Biochemist: The target is a P-II family nitrogen regulator: MKKLEAILRTEKMPVVKEKLRQMGIGGMTISNVSGWSKQRELHLQWRGQPVAYDLLPRIKFEIAVPDSMTDSVIQAIIEAARTGEHGDGIIFISNIEQSVNIATLDKGDKSFT

The starting binder is a nanobody, numbered sequentially along its chain: EVQLVESGGGVVQPGRSLRLSCAASGFTFRKYFMHWVRQAPGKGLEWIGNISDEGDSFYNPSLKSLVTISRDDSTNTLYLQMNSLRAEDTAIYYCARYELFVNFQEYWGKGTLVTVSS

Folding the sequences together gives this model.
Amino acid sequence: MKKLEAILRTEKMPVVKEKLRQMGIGGMTISNVSGWSKQRELHLQWRGQPVAYDLLPRIKFEIAVPDSMTDSVIQAIIEAARTGEHGDGIIFISNIEQSVNIATLDKGDKSFT
Amino acid sequence: EVQLVESGGGVVQPGRSLRLSCAASGFTFRKYFMHWVRQAPGKGLEWIGNISDEGDSFYNPSLKSLVTISRDDSTNTLYLQMNSLRAEDTAIYYCARYELFVNFQEYWGKGTLVTVSS
């Protein structure tokens, strides 16, 4: 099982959420986060003077997916979120060693019948 | 207990069609998303697609025009229709039920082998 952490443009949240729901992702954690990039800060003017913001608003999705679905889910997120411009975001992919459901105490597992 | 049993595999000629079945038991089938996954020799797992509890299917874009997933909730049976089969479709085909986010459980059948060969 893989954990995906997708950090995306805030306006992409509804389309990405719906695509993941269609793929059978039964739950996800969605966080408002801030991003920094050394190459580009948001520049504004106040009273004719430049003002730079260091941080830009982003949305983060955290989901768990089966190994078999990982590539398809990554492609679905890219298709839904990509503009082709700088700042589209990033997906971190990590292994889940173990999971525990707090209510049932069940541990994540594969079962072959 | 959850049981998933695939059937309908075998040797088939290129260009032909084949329908695979997955008999499900031990759970309320109509309430779950069901998935098809395949593994070609020497390759990793490839997700084919799913079908929702409401009968809506979602496919791997690379396979979208080649496969159809359906379900019959009255017989607790999941289907995979494959058309215009090619040698690269040779694989073991699995049905799966995933419980994601709640218990992170994966239930798999033992698979059925499809060999596409002249």

Where does it sit?

Structural biologist: It covers target residues Gln22 to Met28, the patch around Pro66 and Met69, and the C-terminal stretch ending at Thr113. All structures and binding outcomes here are computed predictions, not measurements.

Biochemist: Binder Phe58 in CDR2 touches target Lys19, Gln22 and Met23, and Phe101 in CDR3 touches target Gly27 and Met28. Does valine in place of Phe58, with aspartate in place of Phe101, make it stick better?

Structural biologist: Yes, predicted binding improves, and this mutant becomes our reference. Val58 retains target Gln22, Asp101 meets target Gly26, and binder Leu100 gains a backbone hydrogen bond with target Gly27. The loop may settle better, but neither mutation can be credited alone.

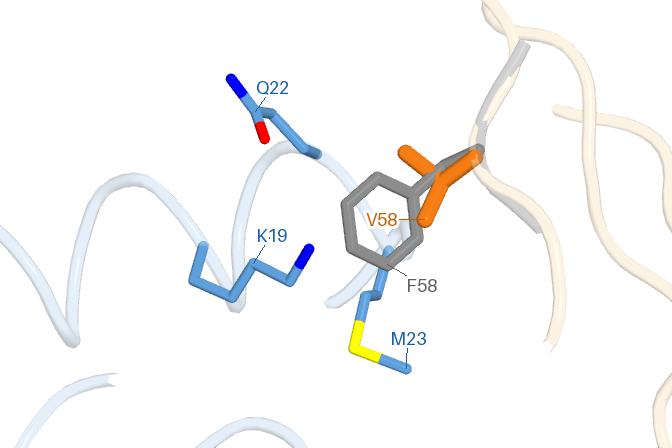
Valine in place of Phe58 beside target Lys19, Gln22 and Met23, with the old side chain gray, the new orange and the target blue. Throughout, dashed lines are the polar contacts of just the one model drawn; the description keeps to bonds found in a majority of the models.

Biochemist: Binder Val102 hydrogen-bonds through its backbone to target Asn101. Does phenylalanine in place of Val102 make the association less stable?

Structural biologist: No, the modelled association becomes more stable, making this the reference. Phe102 keeps that bond and lies against target Gly27 and Met28, probably covering surface that valine cannot reach.

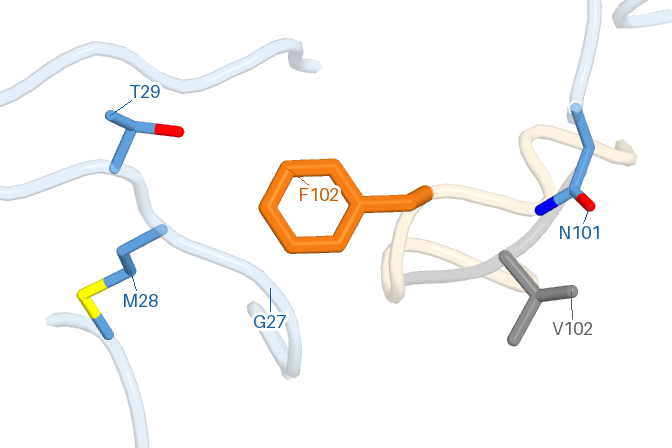
Phenylalanine in place of Val102, with target Gly27, Met28 and Asn101.

Biochemist: Gln105 in CDR3 touches target Asp109 and hydrogen-bonds to its backbone. Is binding preserved with arginine in place of Gln105?

Structural biologist: Yes, predicted binding is essentially preserved, and the reference stays. Arginine forms a salt bridge with target Asp106, but binder positions 105 and 106 lose their bonds to the target's Asp109 backbone, perhaps cancelling the gain.

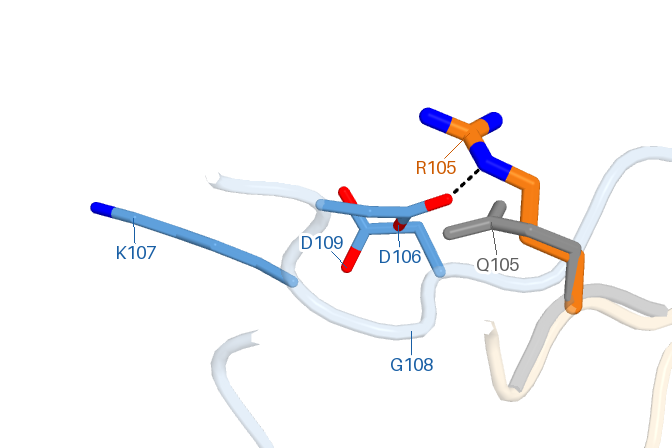
Arginine in place of Gln105, with target Asp106 and Asp109.

Biochemist: Phe33 in CDR1 rests on target Gly24. Is isoleucine in place of Phe33 deleterious?

Structural biologist: Yes, it is predicted to be, so phenylalanine stays. Isoleucine only grazes Gly24. Glycine leaves the backbone exposed, and a flat ring probably covers it better than a shorter, branched chain.

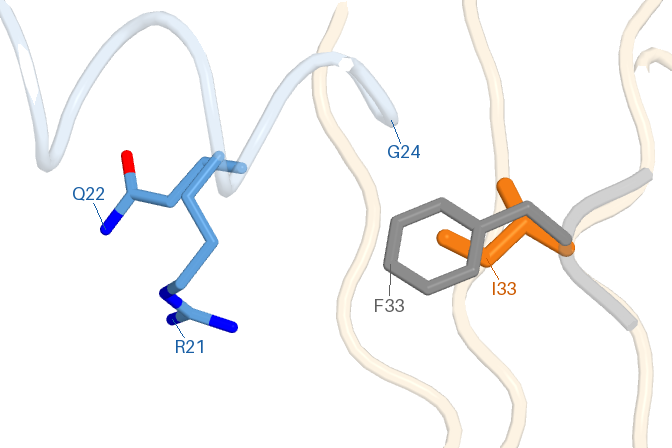
Isoleucine in place of Phe33, with target Gln22 and Gly24.

Biochemist: Binder Leu100 contacts target Ile25 and Pro66 and bonds to the Gly26 and Gly27 backbone, while binder Phe102 covers target Gly27 and Met28. How would glutamine in place of Leu100, with asparagine in place of Phe102, fare?

Structural biologist: Its expected binding is on par with the reference, which stands. Gln100 hardly reaches target Gly26, and Asn102 keeps only the backbone bond to target Asn101. Binder Gln105 gains contacts with target Asp106 and Gly108, though these don't fully explain the tolerance.

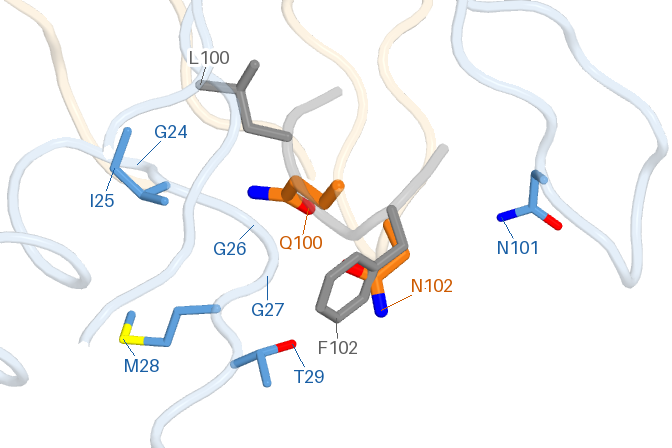
Glutamine in place of Leu100 and asparagine in place of Phe102, with target Ile25 to Met28 and Asn101.

Biochemist: Back to binder Gln105, bonded to the target's Asp109 backbone. Does asparagine in place of Gln105 improve binding?

Structural biologist: Yes, computed binding improves, and this becomes the reference. Asn105 keeps that bond, adds one to target Asp106 and touches target Gly108. The shorter amide seems to fit this loop without the trade arginine makes.

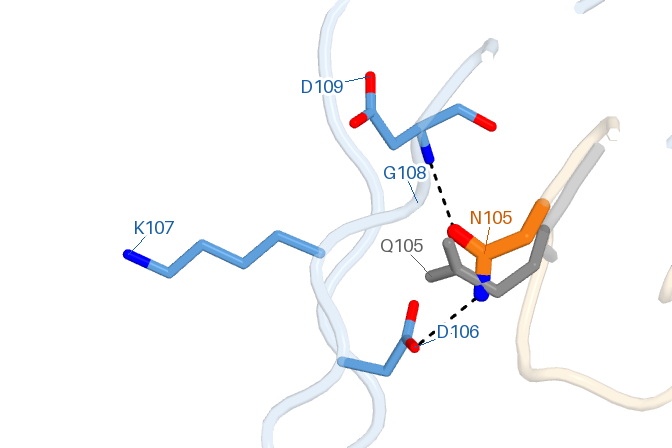
Asparagine in place of Gln105, with target Asp106, Gly108 and Asp109.

Biochemist: In CDR3, Tyr98 touches target Pro66 and Met69 and hydrogen-bonds to Ser68. Binder Glu106 contacts target Met1, Pro66 and Lys110 and pairs backbones with Asp109 and Ser111. Does tryptophan in place of Tyr98, with glutamine in place of Glu106, destabilize the association?

Structural biologist: Yes, it is modelled as less stable, and neither is kept. Trp98 adds target Phe112 but loses the Ser68 bond, while Gln106 touches only Phe112, its backbone pairing gone. Either mutation could be shifting the binder.

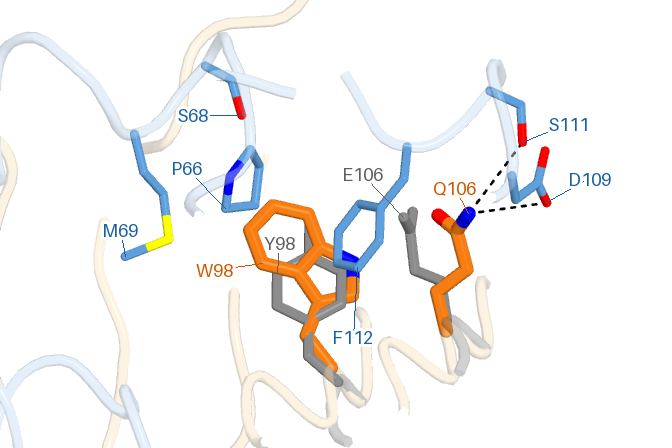
Tryptophan in place of Tyr98 and glutamine in place of Glu106 near target Pro66 and Phe112, with the old binder overlaid on the new pose.

Biochemist: Binder Phe104 sits against target Met1, Ala64 and Ser99, with a backbone bond to Asp109. Is binding preserved with alanine in place of Phe104?

Structural biologist: No, predicted binding is reduced, so the reference holds. Alanine touches target Met1 and Pro66 but loses the other contacts. A methyl group is probably too small for this largely nonpolar spot.

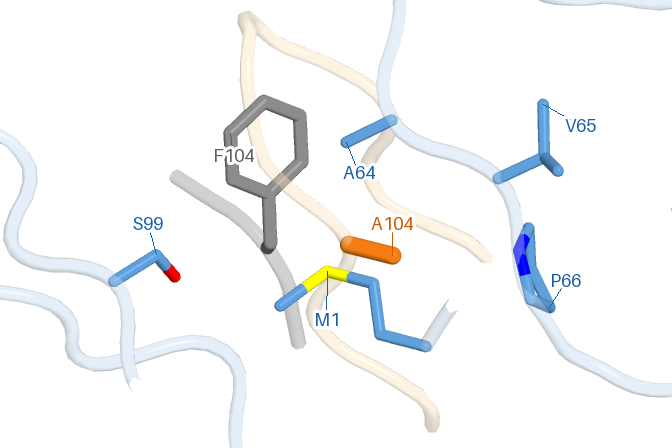
Alanine in place of Phe104, with target Met1, Ala64 and Pro66.

Biochemist: Binder Leu100 now nestles among target Met1, Ile25 and Pro66. Is tyrosine in place of Leu100 deleterious?

Structural biologist: Yes, severely so in the prediction, and it is dropped. Tyrosine touches target Ile25 and Gly26 without leucine's backbone bonds, and binder Phe102 leaves target Gly27 and Met28. The bulky ring may displace the loop.

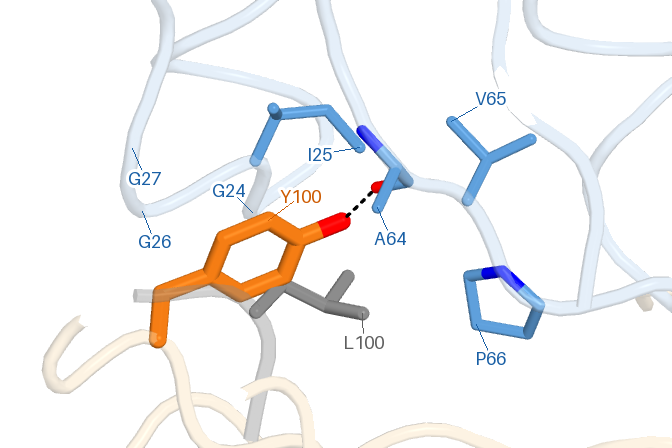
Tyrosine in place of Leu100, with target Ile25, Gly26 and Pro66.

Biochemist: Binder Glu106 still pairs with target Asp109 and Ser111 and contacts Met1, Pro66 and Lys110 there. How would valine in place of Glu106 fare?

Structural biologist: It is expected to bind far worse, so glutamate stays. Valine makes no lasting target contact, and binder Leu4 loses its bond to target Thr113. Side-chain packing by glutamate may help hold the backbones together.

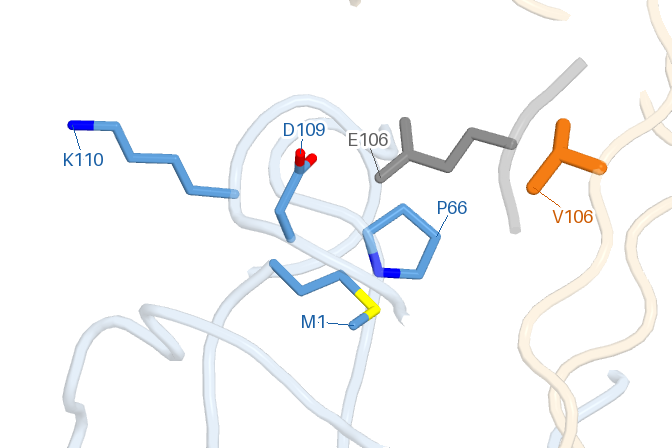
Valine in place of Glu106, with target Met1, Pro66, Asp109 and Lys110.

Biochemist: Given binder Leu100's contacts with target Met1, Ile25 and Pro66, does valine in place of Leu100 make it stick better?

Structural biologist: No, predicted binding is far worse, and leucine remains. Valine keeps only Pro66 and loses the backbone bonds. Its short, branched shape may fit poorly, although lost contacts alone can't explain this, since the glutamine double mutant sheds them too.

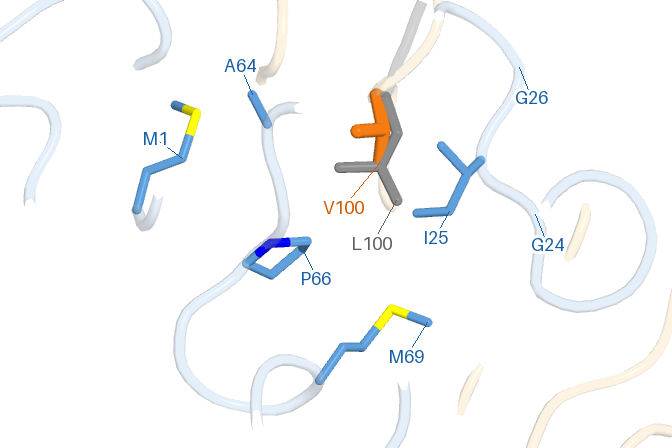
Valine in place of Leu100, with target Met1, Ile25 and Pro66.

Biochemist: Binder Asn103 hydrogen-bonds to target Asn101 and Thr104 and touches Asp106. Does tyrosine in place of Asn103 make the association less stable?

Structural biologist: Yes, far less stable as modelled, so it is discarded. Tyrosine lies against target Ala64 and Pro66 instead, and neighbouring hydrogen bonds disappear. The ring probably cannot fit the polar site, forcing a different pose.

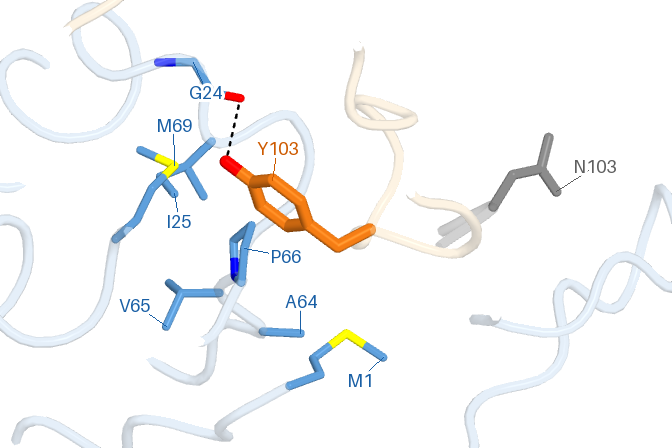
Tyrosine in place of Asn103 near target Ala64 and Pro66, with the old binder overlaid on the new pose.

Biochemist: Returning to binder Phe104, against target Met1, Ala64 and Ser99, is binding preserved with tryptophan in place of Phe104?

Structural biologist: No, computed binding falls sharply, and phenylalanine stays. Tryptophan adds target Val65 and Pro66 but loses Ser99 and the Asp109 backbone bond, while binder Phe102 and Asn103 lose contacts. Together with alanine, this suggests a space sized for phenylalanine.

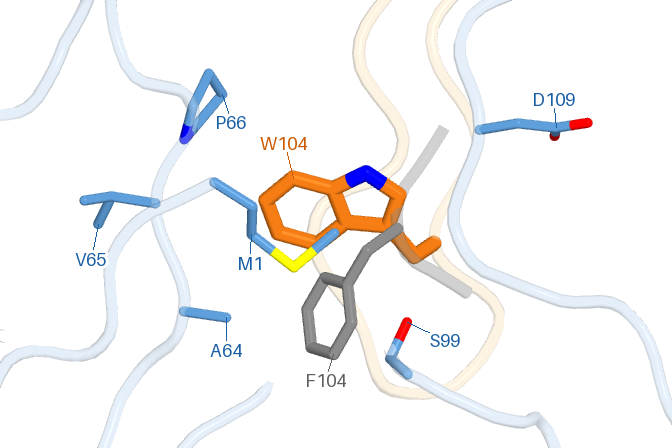
Tryptophan in place of Phe104, with target Met1, Ala64, Ser99 and Asp109.

Biochemist: Binder Tyr98 and Leu100 both lean on target Pro66. Is lysine in place of Tyr98, with histidine in place of Leu100, deleterious?

Structural biologist: Yes, the predicted loss is large, and neither is kept. The binder cannot be placed reliably, so its contacts are unknown. Charged or polar groups may be costly to bury on this nonpolar patch.

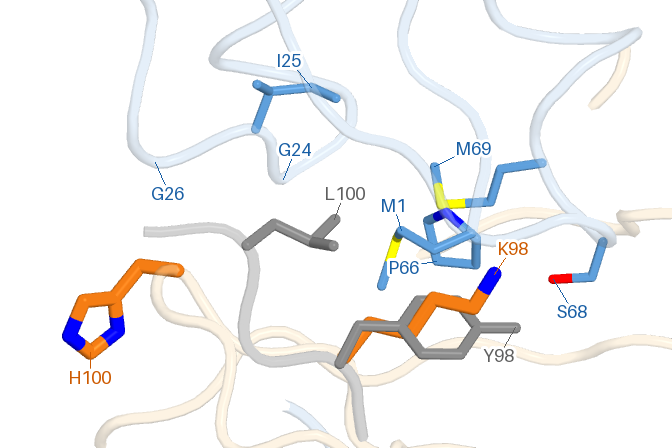
Lysine in place of Tyr98 and histidine in place of Leu100, overlaid on the earlier design's pose near target Ile25, Pro66 and Met69.

Biochemist: Binder Asp101 touches target Gly26, and binder Asn103 bonds to target Asn101 and Thr104. How would serine in place of Asp101, with leucine in place of Asn103, fare?

Structural biologist: Expected binding is far worse than the reference, which stands. Serine still touches Gly26, while leucine contacts target Asp106 but cannot make asparagine's side-chain hydrogen bonds. Their loss is a plausible cause, though the mutations aren't separated.

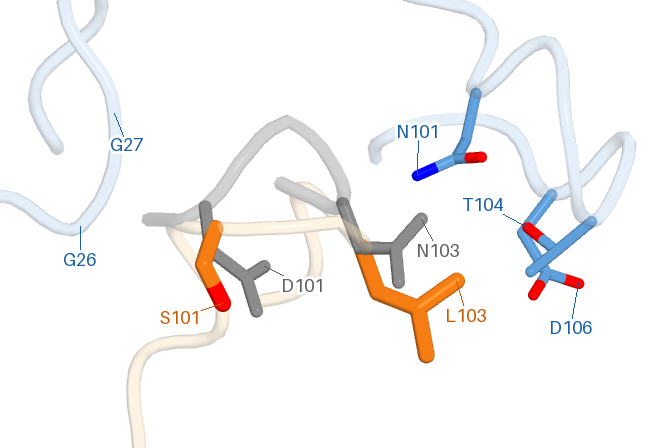
Serine in place of Asp101 and leucine in place of Asn103, with target Gly26, Asn101 and Thr104.

Biochemist: Binder Tyr98 bonds to target Ser68, and binder Glu99 lies near the similarly charged target Asp106. Does phenylalanine in place of Tyr98, with aspartate in place of Glu99, improve binding?

Structural biologist: No, predicted binding stays roughly where it is, and the reference is unchanged. Phe98 keeps target Pro66 and Met69 without the Ser68 bond, and Asp99 has no persistent contact. Either the hydroxyl matters little or reduced repulsion offsets its loss.

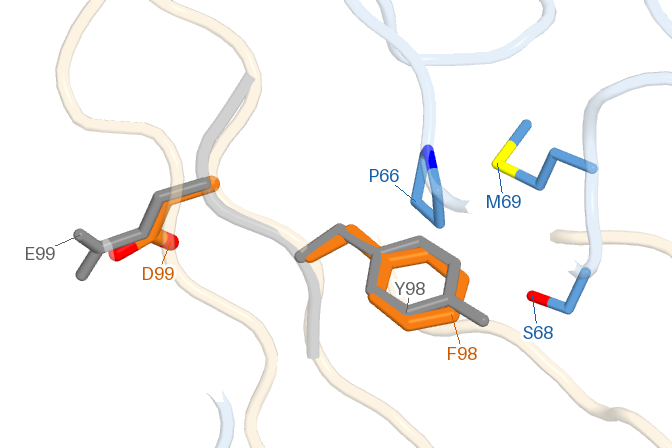
Phenylalanine in place of Tyr98 and aspartate in place of Glu99, with target Pro66, Ser68 and Met69.

Biochemist: Which design comes out best?

Structural biologist: The one carrying Val58, Asp101, Phe102 and Asn105, predicted to bind far better than the start, with a confidently modelled interface: EVQLVESGGGVVQPGRSLRLSCAASGFTFRKYFMHWVRQAPGKGLEWIGNISDEGDSVYNPSLKSLVTISRDDSTNTLYLQMNSLRAEDTAIYYCARYELDFNFNEYWGKGTLVTVSS

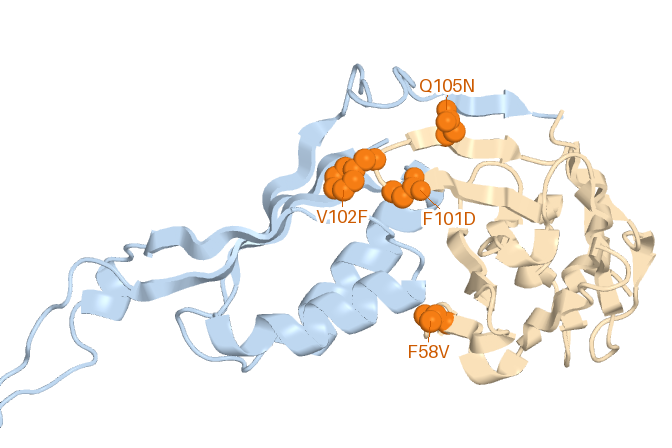
The final complex, with the target pale blue, the binder pale orange and the mutated side chains as orange spheres.

Biochemist: So what does this target want from a binder?

Structural biologist: The predictions favor a CDR3 that pairs its backbone with the target's, supported by framework Trp47 and Trp108 and a ring at binder position 33. Around target Met1, Ala64 and Pro66, they favor Leu100, Phe104, Glu106 and a tyrosine-sized ring at 98. Binder Phe102 helps over target Gly27 and Met28, although one polar pairing at 100 and 102 is tolerated. The target's polar stretch from Asn101 to Asp109 suits short amides at binder positions 103 and 105.

The predictions argue against resizing Phe104, tyrosine or valine at 100, valine at 106, and large hydrophobic groups at 103. Added contacts, even a salt bridge, need not help when existing hydrogen bonds are lost.